Mutating an antibody Fv against a DUF4783 domain-containing protein

The target is a DUF4783 domain-containing protein from unclassified Labrenzia.

Target sequence: MKKVLLLGFLICMTWSSPTLACTVNGKDWAGAVNGVLEAFKNGKYQDVKEIIKENIRVENGQEFQKLVSDLEEYEPDGFDKCRIFMREERPPIVEKLIFQFMGTDGNGIFVYLLVVDGGREFKSGIQILRVSTDIEDILKIWSNS

Starting Fv, numbered sequentially along each chain: VH: QVQLQESGAEVMKPGASVKISCKATGYTFTKHFMEWVKQRPGHGLEWIGEISPKLGETYYNEKFKGKATFTADTSSNTAYMQLSSLTSEDSAVYYCARRSKRDTYWGQGTTLTVSS VL: DIELTQSPATLSVTPGDSVSLSCRASQSIFKSLHWYQQKSHESPRLLIKYATESMSGIPSRFSGSGSGTDFTLSINSVETEDFGMYFCQQTHSDEHTFGGGTKLEIK

Backbone model:
């Protein structure tokens, strides 16, 4: 099965912006997203729980703790580099982001965030958080979101 | 014991190039970035950039793009920084440093003097 | 690019004084801020990582605080061995910028 991986791969591999901080700006949900990214960079995986707890509509605690345990085994010190792999704004209220992280040992992950902008009436927040070493797992979730 | 041993002091003429080495012992060389830092007398520390020895990937402070070039030799556990087109502004002490989330270890520094 | 502004540039103090050194980031760096000490003719030494986490073997008179854009290194009862330069560094972005430094010197 060769989904849109080649096309998505070409789009993301041609990312032309200078690699500065792995951050997003200009949205009221940006603080939560940037906090999650910082936690992955620093190996502070439990901090993600507090961030998504304020915005939770999705994950149970047992599944999150398994993710933390897996990440601590995989990259206990966190990931040193991060870039935006894919980003799609679906106005007026949805944004999809895939971040790619890499540790000093070459271990990598993809992090999918689906974000809802609540506007003036509702709280903005992260609705989906998914992590995989395999981009095809993430693209499947991306397509079904 | 983590140790970073840098090459000795260098005196160079303007327009030349120099290659500073940093030999690492006491840890797995390919598991950590090696950073490079510049310090001129009376000035603070300037981050030059870093290299992943395993992947060969390099990251540079924009100020030093075109000035500094990093390489690493995993067979000798040695990182290198080449500085090109030297000017008096390049006269400084240059440190290598091993970065990790738990600690940072520094070389002893390499003094570079560029004079005509 | 993320700029770190350290102040004051110089602190002249007598041993036993307590001091605070400031580091301000041009944008939020969360807690990805680290403090180094550099004594004359020595390599820098990491004192505090991630704004508040003291390194092993660092005297308890050193402490760090802050998050976001404003960070402080505090030294309770300065000792003669503490004189030297102090630098902050951020690792939030891929360019790991240093502040300009604060010189702690004897009055």
């Amino acid at each position: 099965m060769k989904k849109v991986l080649l096309l998505g791969f070409l789009i993301c591999m041609t990312w032309s912006s200078p690699t500065l901080a792995c951050t997003v700006n200009g949205k009221d949900w940006a603080g939560a997203v940037n906090g999650v990214l910082e936690a992955f960079k620093n190996g502070k995986y439990q901090d993600v729980k507090e961030i998504i707890k304020e915005n939770i509509r999705v994950e149970n605690g047992q599944e999150f703790q398994k993710l933390v345990s897996d990440l601590e085994e995989y990259e206990p010190d966190g990931f040193d580099k991060c870039r935006i792999f894919m980003r799609e704004e679906r106005p007026p209220i949805v944004e999809k982001l895939i971040f790619q992280f890499m540790g000093t040992d070459g271990n990598g992950i993809f992090v999918y965030l689906l974000v809802v902008d609540g506007g003036r009436e509702f709280k903005s927040g992260i609705q989906i958080l998914r992590v995989s070493t395999d981009i095809e797992d993430i693209l499947k979730i991306w397509s079904n979101s | 014991q983590v140790q970073l041993q840098e090459s000795g002091a260098e005196v160079m003429k303007p327009g030349a190039s120099v290659k500073i080495s940093c030999k690492a012992t006491g840890y797995t060389f390919t598991k950590h970035f090696m950073e490079w830092v510049k310090q001129r007398p009376g000035h603070g520390l300037e981050w030059i950039g870093e290299i992943s020895p395993k992947l060969g990937e390099t990251y540079y402070n924009e100020k030093f793009k075109g000035k500094a070039t990093f390489t690493a030799d995993t067979s000798s556990n040695t990182a290198y920084m080449q500085l090109s087109s030297l000017t008096s502004e390049d006269s400084a002490v240059y440190y290598c440093a091993r970065r990790s989330k738990r600690d940072t270890y520094w070389g002893q520094g390499t003094t570079l003097t560029v004079s005509s | 690019d993320i700029e770190l502004t350290q102040s004051p540039a110089t602190l002249s103090v007598t041993p036993g004084d307590s001091v605070s050194l400031s580091c301000r980031a041009s944008q939020s760096i969360f807690k990805s801020l680290h403090w180094y000490q550099q004594k004359s003719h020595e390599s820098p030494r990491l004192l505090i990582k991630y704004a508040t986490e003291s390194m092993s073997g660092i005297p308890s008179r050193f402490s760090g605080s802050g998050s976001g854009t404003d960070f402080t290194l505090s030294i309770n009862s300065v000792e003669t061995e503490d004189f030297g330069m102090y630098f902050c560094q951020q690792t939030h972005s891929d360019e790991h910028t240093f502040g300009g430094g604060t010189k702690l010197e004897i009055k």

Nothing here is measured in a laboratory: all structures and binding effects are model predictions.

1. What would you expect from heavy His32→Tyr + light Glu53→Asp? Result: expect weaker binding, so the starting Fv remains the working design. Heavy His32 only grazes target Thr104, while light Glu53 in CDR-L2 forms a salt bridge with target Lys44. The shorter Asp may not reach that lysine, but the variant has no reliable modelled pose to check.

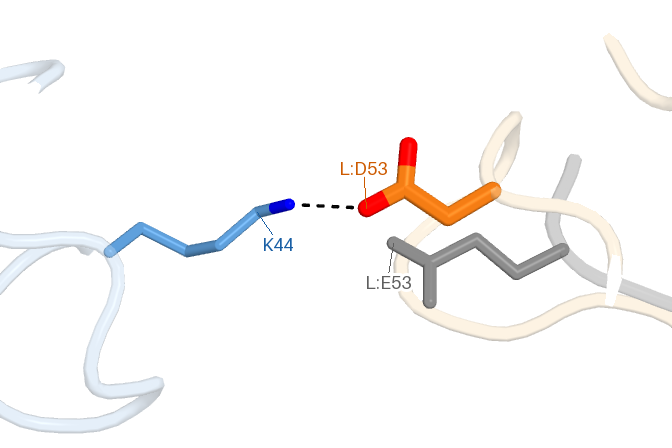
Light Glu53→Asp near target Lys44, with the old side chain gray, the new one orange and target residues blue. Each close-up shows one of several predicted models, with close polar atoms joined by dashes; only those that persist from model to model count as bonds in the text.

2. Is binding stronger or weaker with heavy Tyr59→Trp + light Ser93→Ala? Result: predicted stronger, and this becomes the working design. In CDR-H2, Tyr59 rests against target Lys81, whereas Trp also reaches target Trp15 and Met102. Light residue 93 gives up a marginal contact with target Lys41. The larger ring probably covers more hydrophobic surface, though neither mutation is tested alone.

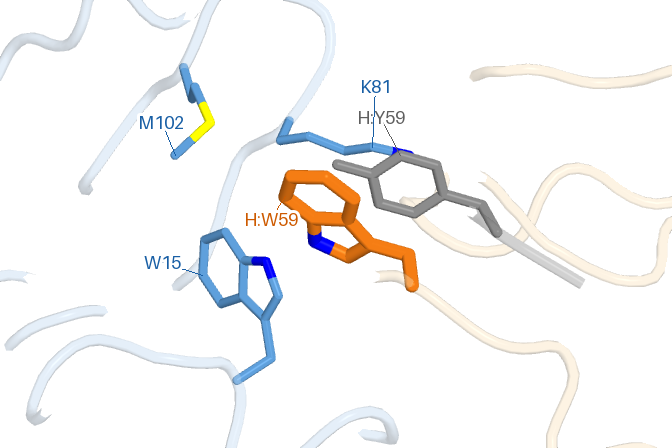
Heavy Tyr59→Trp with target Trp15, Lys81 and Met102.

3. Is heavy Phe33→Trp + heavy Glu57→Ala + light Ile29→Ser likely to make the binder stickier? Result: no, predicted binding is about unchanged, and the working design stays. In CDR-H1, Trp33 keeps Phe's contacts with target Asp80, Lys81, Met102 and Thr104 but misses Gly103, so extra bulk seems to buy nothing. Heavy Ala57 loses target Thr14, and light residue 29 skims target Glu38 either way.

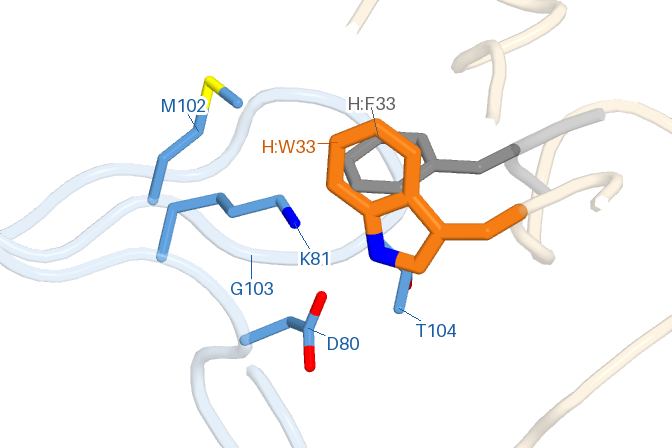
Heavy Phe33→Trp with target Asp80, Lys81, Met102, Gly103 and Thr104.

4. How would you summarise the effect of light Ile29→Val + light Thr52→Ser? Result: essentially unaltered binding is predicted, and neither is kept. Val29 drops a faint contact with target Glu38, and residue 52 has no lasting contact in either form. These conservative changes probably lie too far out to matter.

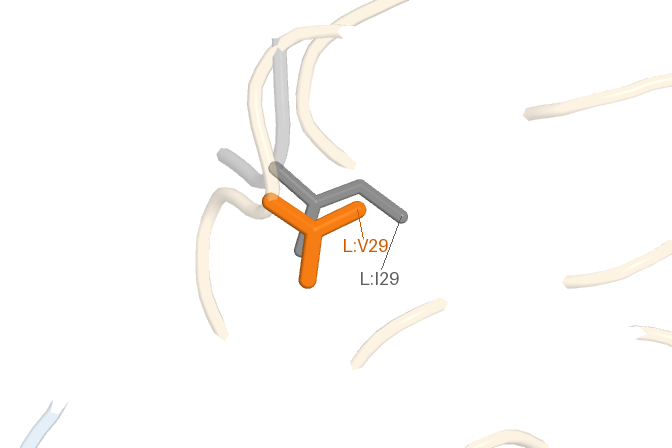
Light Ile29→Val, with no target residue near enough to draw.

5. Could heavy Lys54→Thr + heavy Lys101→His + light Asp94→Val give a tighter hold? Result: no, a much looser hold is predicted, and all are dropped. Heavy Lys54 hydrogen-bonds to the backbone of target Asp105. Heavy Lys101 in CDR-H3 bonds to the target Lys41 backbone and pairs with target Asp80, while light Asp94 contacts target Lys81 and Cys82. Disturbing these polar anchors together may be why no dependable pose emerges.

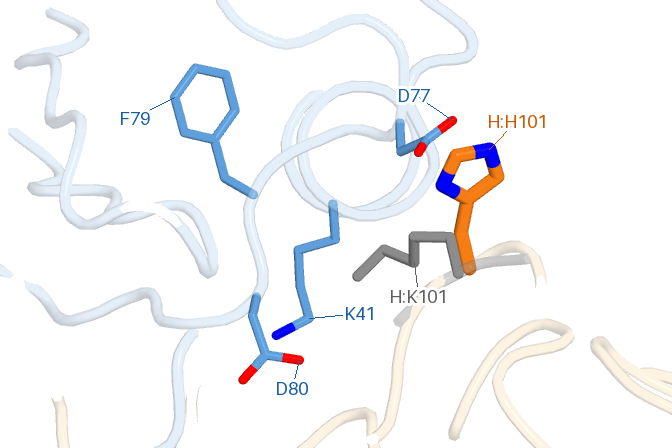
Heavy Lys101→His, overlaid on the working design's pose, with target Lys41, Asp77, Phe79 and Asp80.

6. Should heavy Arg102→Pro + light Lys31→Ser + light Ala93→Ile go into affinity maturation? Result: yes, they boost predicted binding and join the working design. Heavy Pro102 gives up Arg's salt bridge with target Asp77, light Ser31 loses a glancing contact with target Glu38, and light Ile93 just reaches target Lys41. Proline might stiffen CDR-H3, but the contacts do not explain the gain.

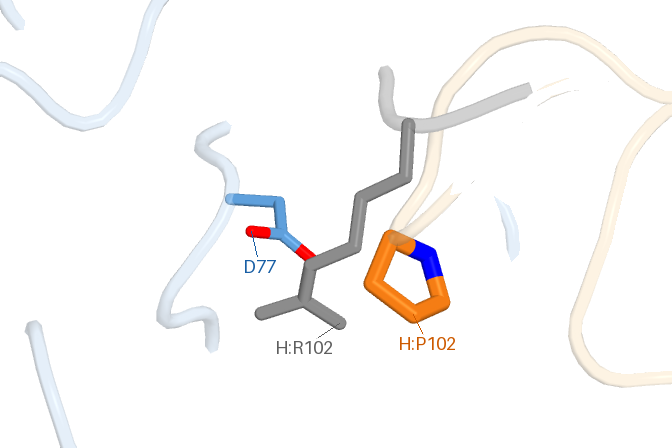
Heavy Arg102→Pro beside target Asp77.

7. What would you expect from heavy His32→Tyr + light His92→Ser? Result: expect weaker binding, so neither is kept. In CDR-L3, His92 hydrogen-bonds to and lies against Glu38 on the target helix. Ser keeps only the backbone bond to target Lys41, presumably being too short for the rest. Heavy residue 32 stays peripheral, although Tyr there is now part of two setbacks and may contribute.

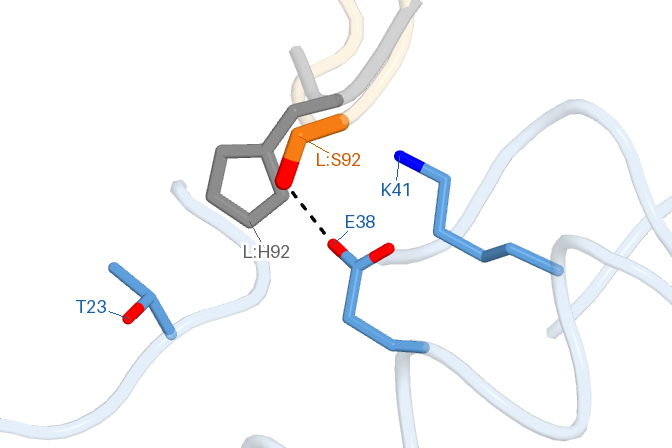
Light His92→Ser with target Thr23, Glu38 and Lys41.

8. Is binding stronger or weaker with heavy Glu57→Ile + light Ser32→His? Result: predicted weaker, and the working design stands. Heavy residue 57 touches target Trp15 either way. In CDR-L1, Ser32 hydrogen-bonds to both target Glu38 and Asn42. His keeps the first bond and leans on target Lys41, but loses Asn42, as does light Tyr50. The ring may crowd this stretch of helix.

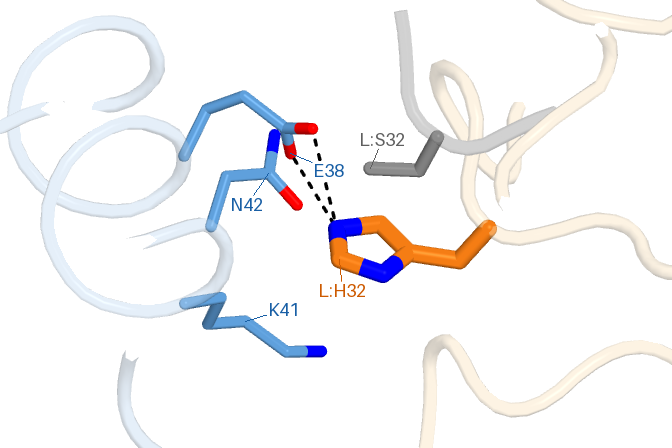
Light Ser32→His with target Glu38, Lys41 and Asn42.

9. Is heavy Leu55→Ile + heavy Trp59→Tyr + light Met55→Ile likely to make the binder stickier? Result: no, it is predicted to be less sticky, and all are dropped. Heavy Leu55 and Trp59 both cover target Met102. Ile55 shifts to target Gly106 and Tyr59 retains only target Lys81, while light residue 55 stays clear of the target. Uncovering the hydrophobic methionine is a plausible cost.

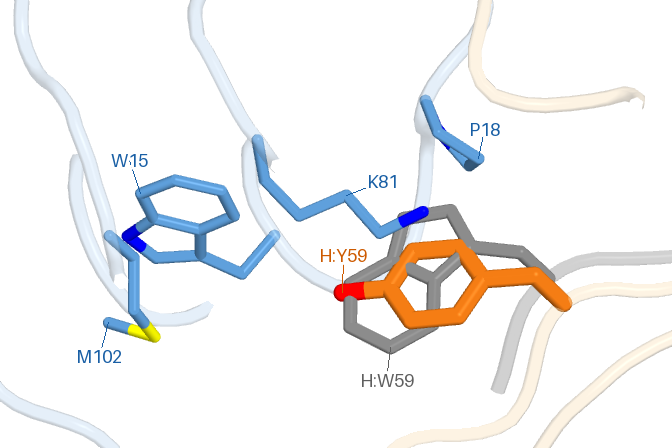
Heavy Trp59→Tyr with target Trp15, Pro18, Lys81 and Met102.

10. How would you summarise the effect of heavy Lys31→Glu + light Tyr50→Ile + light Glu53→Leu? Result: reduced binding is predicted, so none is kept. Heavy Glu31 loses the backbone bond to target Thr104 and puts a negative charge beside target Asp105. Light Ile50 still touches target Asn42 but not Lys44, and light Leu53 cannot form the salt bridge to that lysine. Both patches appear less well matched.

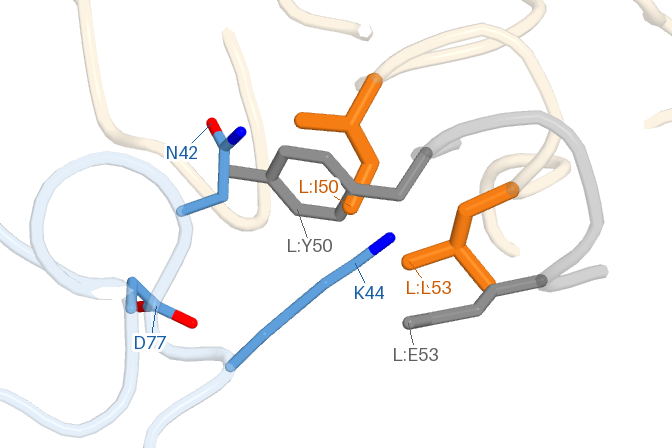
Light Tyr50→Ile + light Glu53→Leu with target Asn42, Lys44 and Asp77.

11. Could heavy Arg99→Ile + light Glu95→Leu give a tighter hold? Result: yes, a tighter hold is predicted, and both enter the working design. Heavy Ile99 in CDR-H3 loses Arg's salt bridge with target Asp80 and makes no lasting contact. Light Leu95 brushes target Thr19, where Glu had no steady partner. The contacts leave this unexplained, though having fewer charges to bury might help.

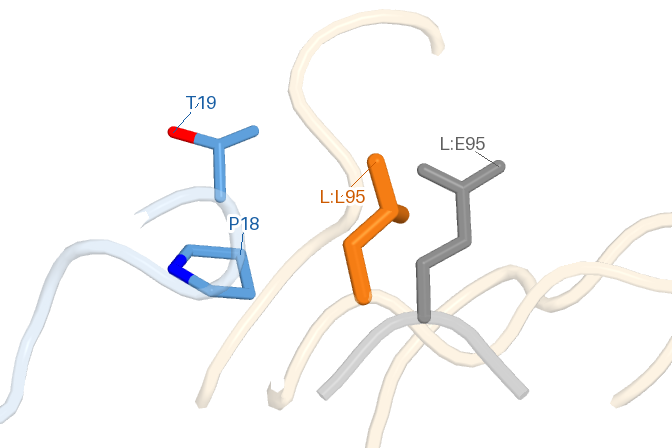
Light Glu95→Leu near target Pro18 and Thr19.

12. Should light Phe30→Tyr + light Ser32→Gln go into affinity maturation? Result: no, they lower predicted binding. Tyr30 gains a hydrogen bond to target Asn34 but loses Phe's contact with Gly35. Gln32 retains both of Ser's hydrogen bonds, yet light Tyr50 and His92 lose packing on target Lys44 and Glu38 respectively. As with His32 on this chain, extra bulk may unsettle the neighbours.

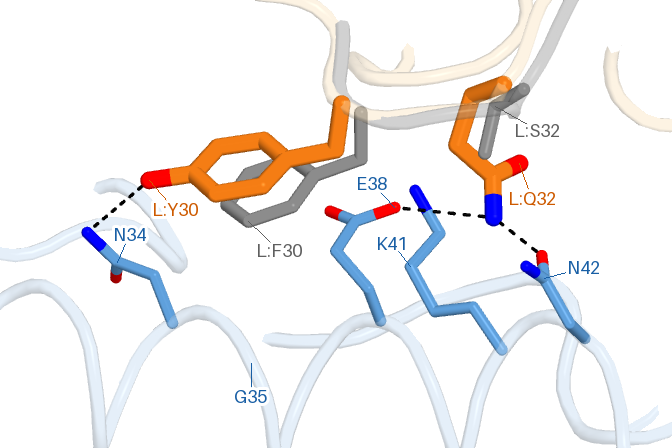
Light Phe30→Tyr + light Ser32→Gln with target Asn34, Gly35, Glu38, Lys41 and Asn42.

13. What would you expect from heavy Lys31→Asn + heavy Trp59→Phe? Result: expect weaker binding, and the working design stays. Asn31 preserves Lys's contacts with target Thr104 and Asp105. Trp59 packs against target Trp15, Lys81 and Met102 and hydrogen-bonds to the Trp15 backbone. Phe, smaller and without a ring NH, keeps only Lys81, making it the likelier cause.

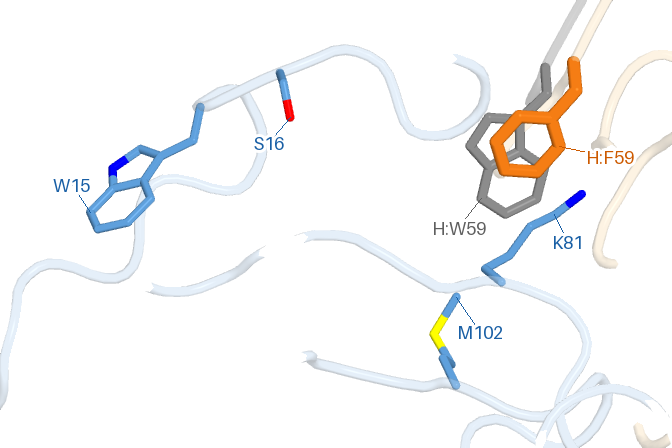
Heavy Trp59→Phe with target Trp15, Ser16, Lys81 and Met102.

14. Is binding stronger or weaker with heavy Glu50→Phe + light Tyr50→Glu + light Leu95→Arg? Result: predicted far weaker, and none is kept. Heavy Phe50 cannot replace Glu's salt bridge with target Lys81. Light position 50 loses the ring lying on target Asn42 and Lys44, and light Arg95 adds charge near target Thr19. With no trustworthy pose, the damage cannot be apportioned.

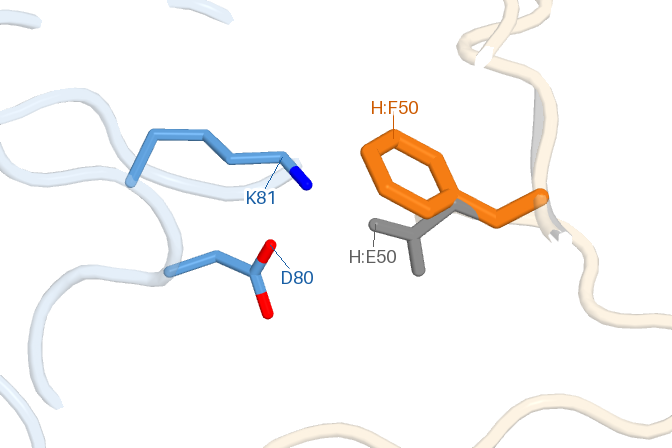
Heavy Glu50→Phe, overlaid on the working design's pose, with target Asp80 and Lys81.

15. Is heavy Trp59→Glu + light Glu53→Ala likely to make the binder stickier? Result: no, it is predicted to be much less sticky, and both are dropped. The model finds no convincing pose. Heavy Glu59 probably suits the greasy surface of target Trp15 and Met102 poorly, and light Ala53 lacks the charge that pairs with target Lys44.

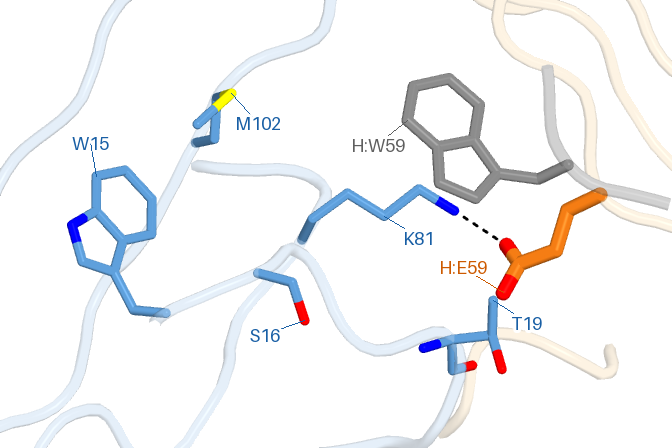
Heavy Trp59→Glu with target Trp15, Ser16, Thr19, Lys81 and Met102.

16. How would you summarise the effect of heavy Thr30→Ile + heavy Phe33→Ala + heavy Lys101→Ser? Result: sharply reduced binding is predicted, so the working design stands. Thr30 is marginal, but Phe33 covers target Asp80, Lys81 and Thr104, and Lys101 bonds to the backbones of target Lys41 and Asp77. Shortening both probably hollows out the interface, though no reliable pose is available to confirm it.

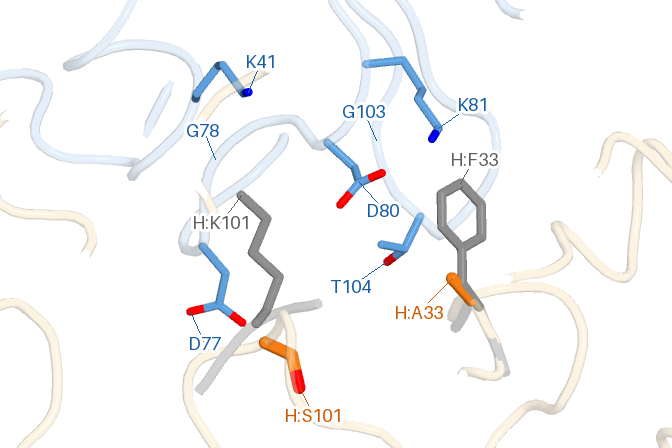
Heavy Lys101→Ser + heavy Phe33→Ala, overlaid on the working design's pose, with target Lys41, Asp77, Asp80, Lys81 and Thr104.

17. Could heavy Pro102→Tyr + light His92→Glu give a tighter hold? Result: no, a far looser hold is predicted, and neither is kept. Heavy Tyr102 packs on target Asp77, which Pro only grazes. Light Glu92 gains a salt bridge with target Lys41 but trades His's hydrogen bond to target Glu38 for a like-charge encounter. Light Ser32 also loses target Asn42. Repulsion at the helix plausibly outweighs the new contacts.

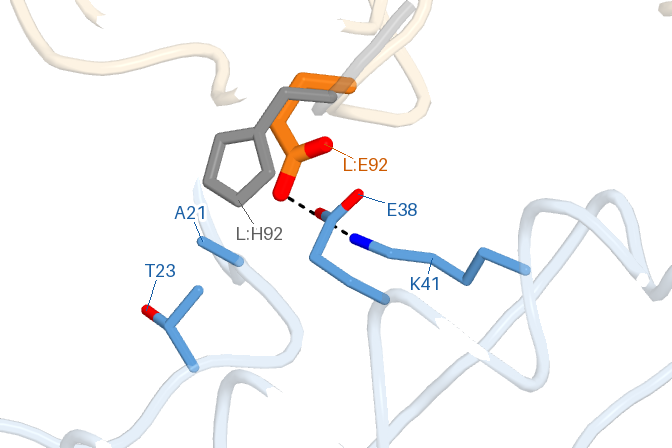
Light His92→Glu with target Ala21, Thr23, Glu38 and Lys41.

The best overall is design 11, predicted to bind far better than the start, with a confidently modelled interface. It carries heavy Tyr59→Trp + Arg99→Ile + Arg102→Pro and light Lys31→Ser + Ser93→Ile + Glu95→Leu.

Final Fv: VH: QVQLQESGAEVMKPGASVKISCKATGYTFTKHFMEWVKQRPGHGLEWIGEISPKLGETWYNEKFKGKATFTADTSSNTAYMQLSSLTSEDSAVYYCARISKPDTYWGQGTTLTVSS VL: DIELTQSPATLSVTPGDSVSLSCRASQSIFSSLHWYQQKSHESPRLLIKYATESMSGIPSRFSGSGSGTDFTLSINSVETEDFGMYFCQQTHIDLHTFGGGTKLEIK

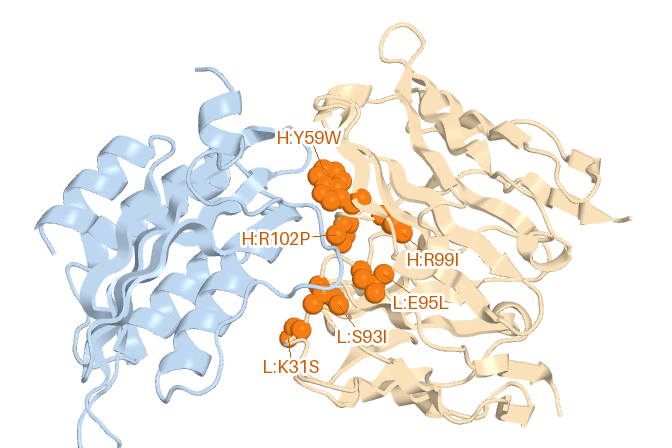
The final complex, with the target pale blue, the binder pale orange and side chains that differ from the start as orange spheres.

What does this target want? Because mutations come in groups, each preference is an inference. On the heavy chain, the predictions favor Trp59 spanning target Trp15, Lys81 and Met102, with Leu55 beside it and an aromatic residue at 33. They also favor keeping acidic heavy Glu50 and light Asp94 at target Lys81, and the long, basic heavy Lys101 near target Asp77 and Asp80. Heavy Lys31 and Lys54 hold the target loop at Thr104 and Asp105.

Along the target helix, the predictions favor light Phe30 for packing, a small hydrogen-bonding Ser32, and His92 against target Glu38. Aromatic light Tyr50 and acidic light Glu53 flank target Lys44.

They disfavor acids facing target Glu38 or Asp105, bulk at light 32, and anything smaller than Trp at heavy 59. Not every salt bridge needs saving: the best design has uncharged residues in place of heavy Arg99 and Arg102.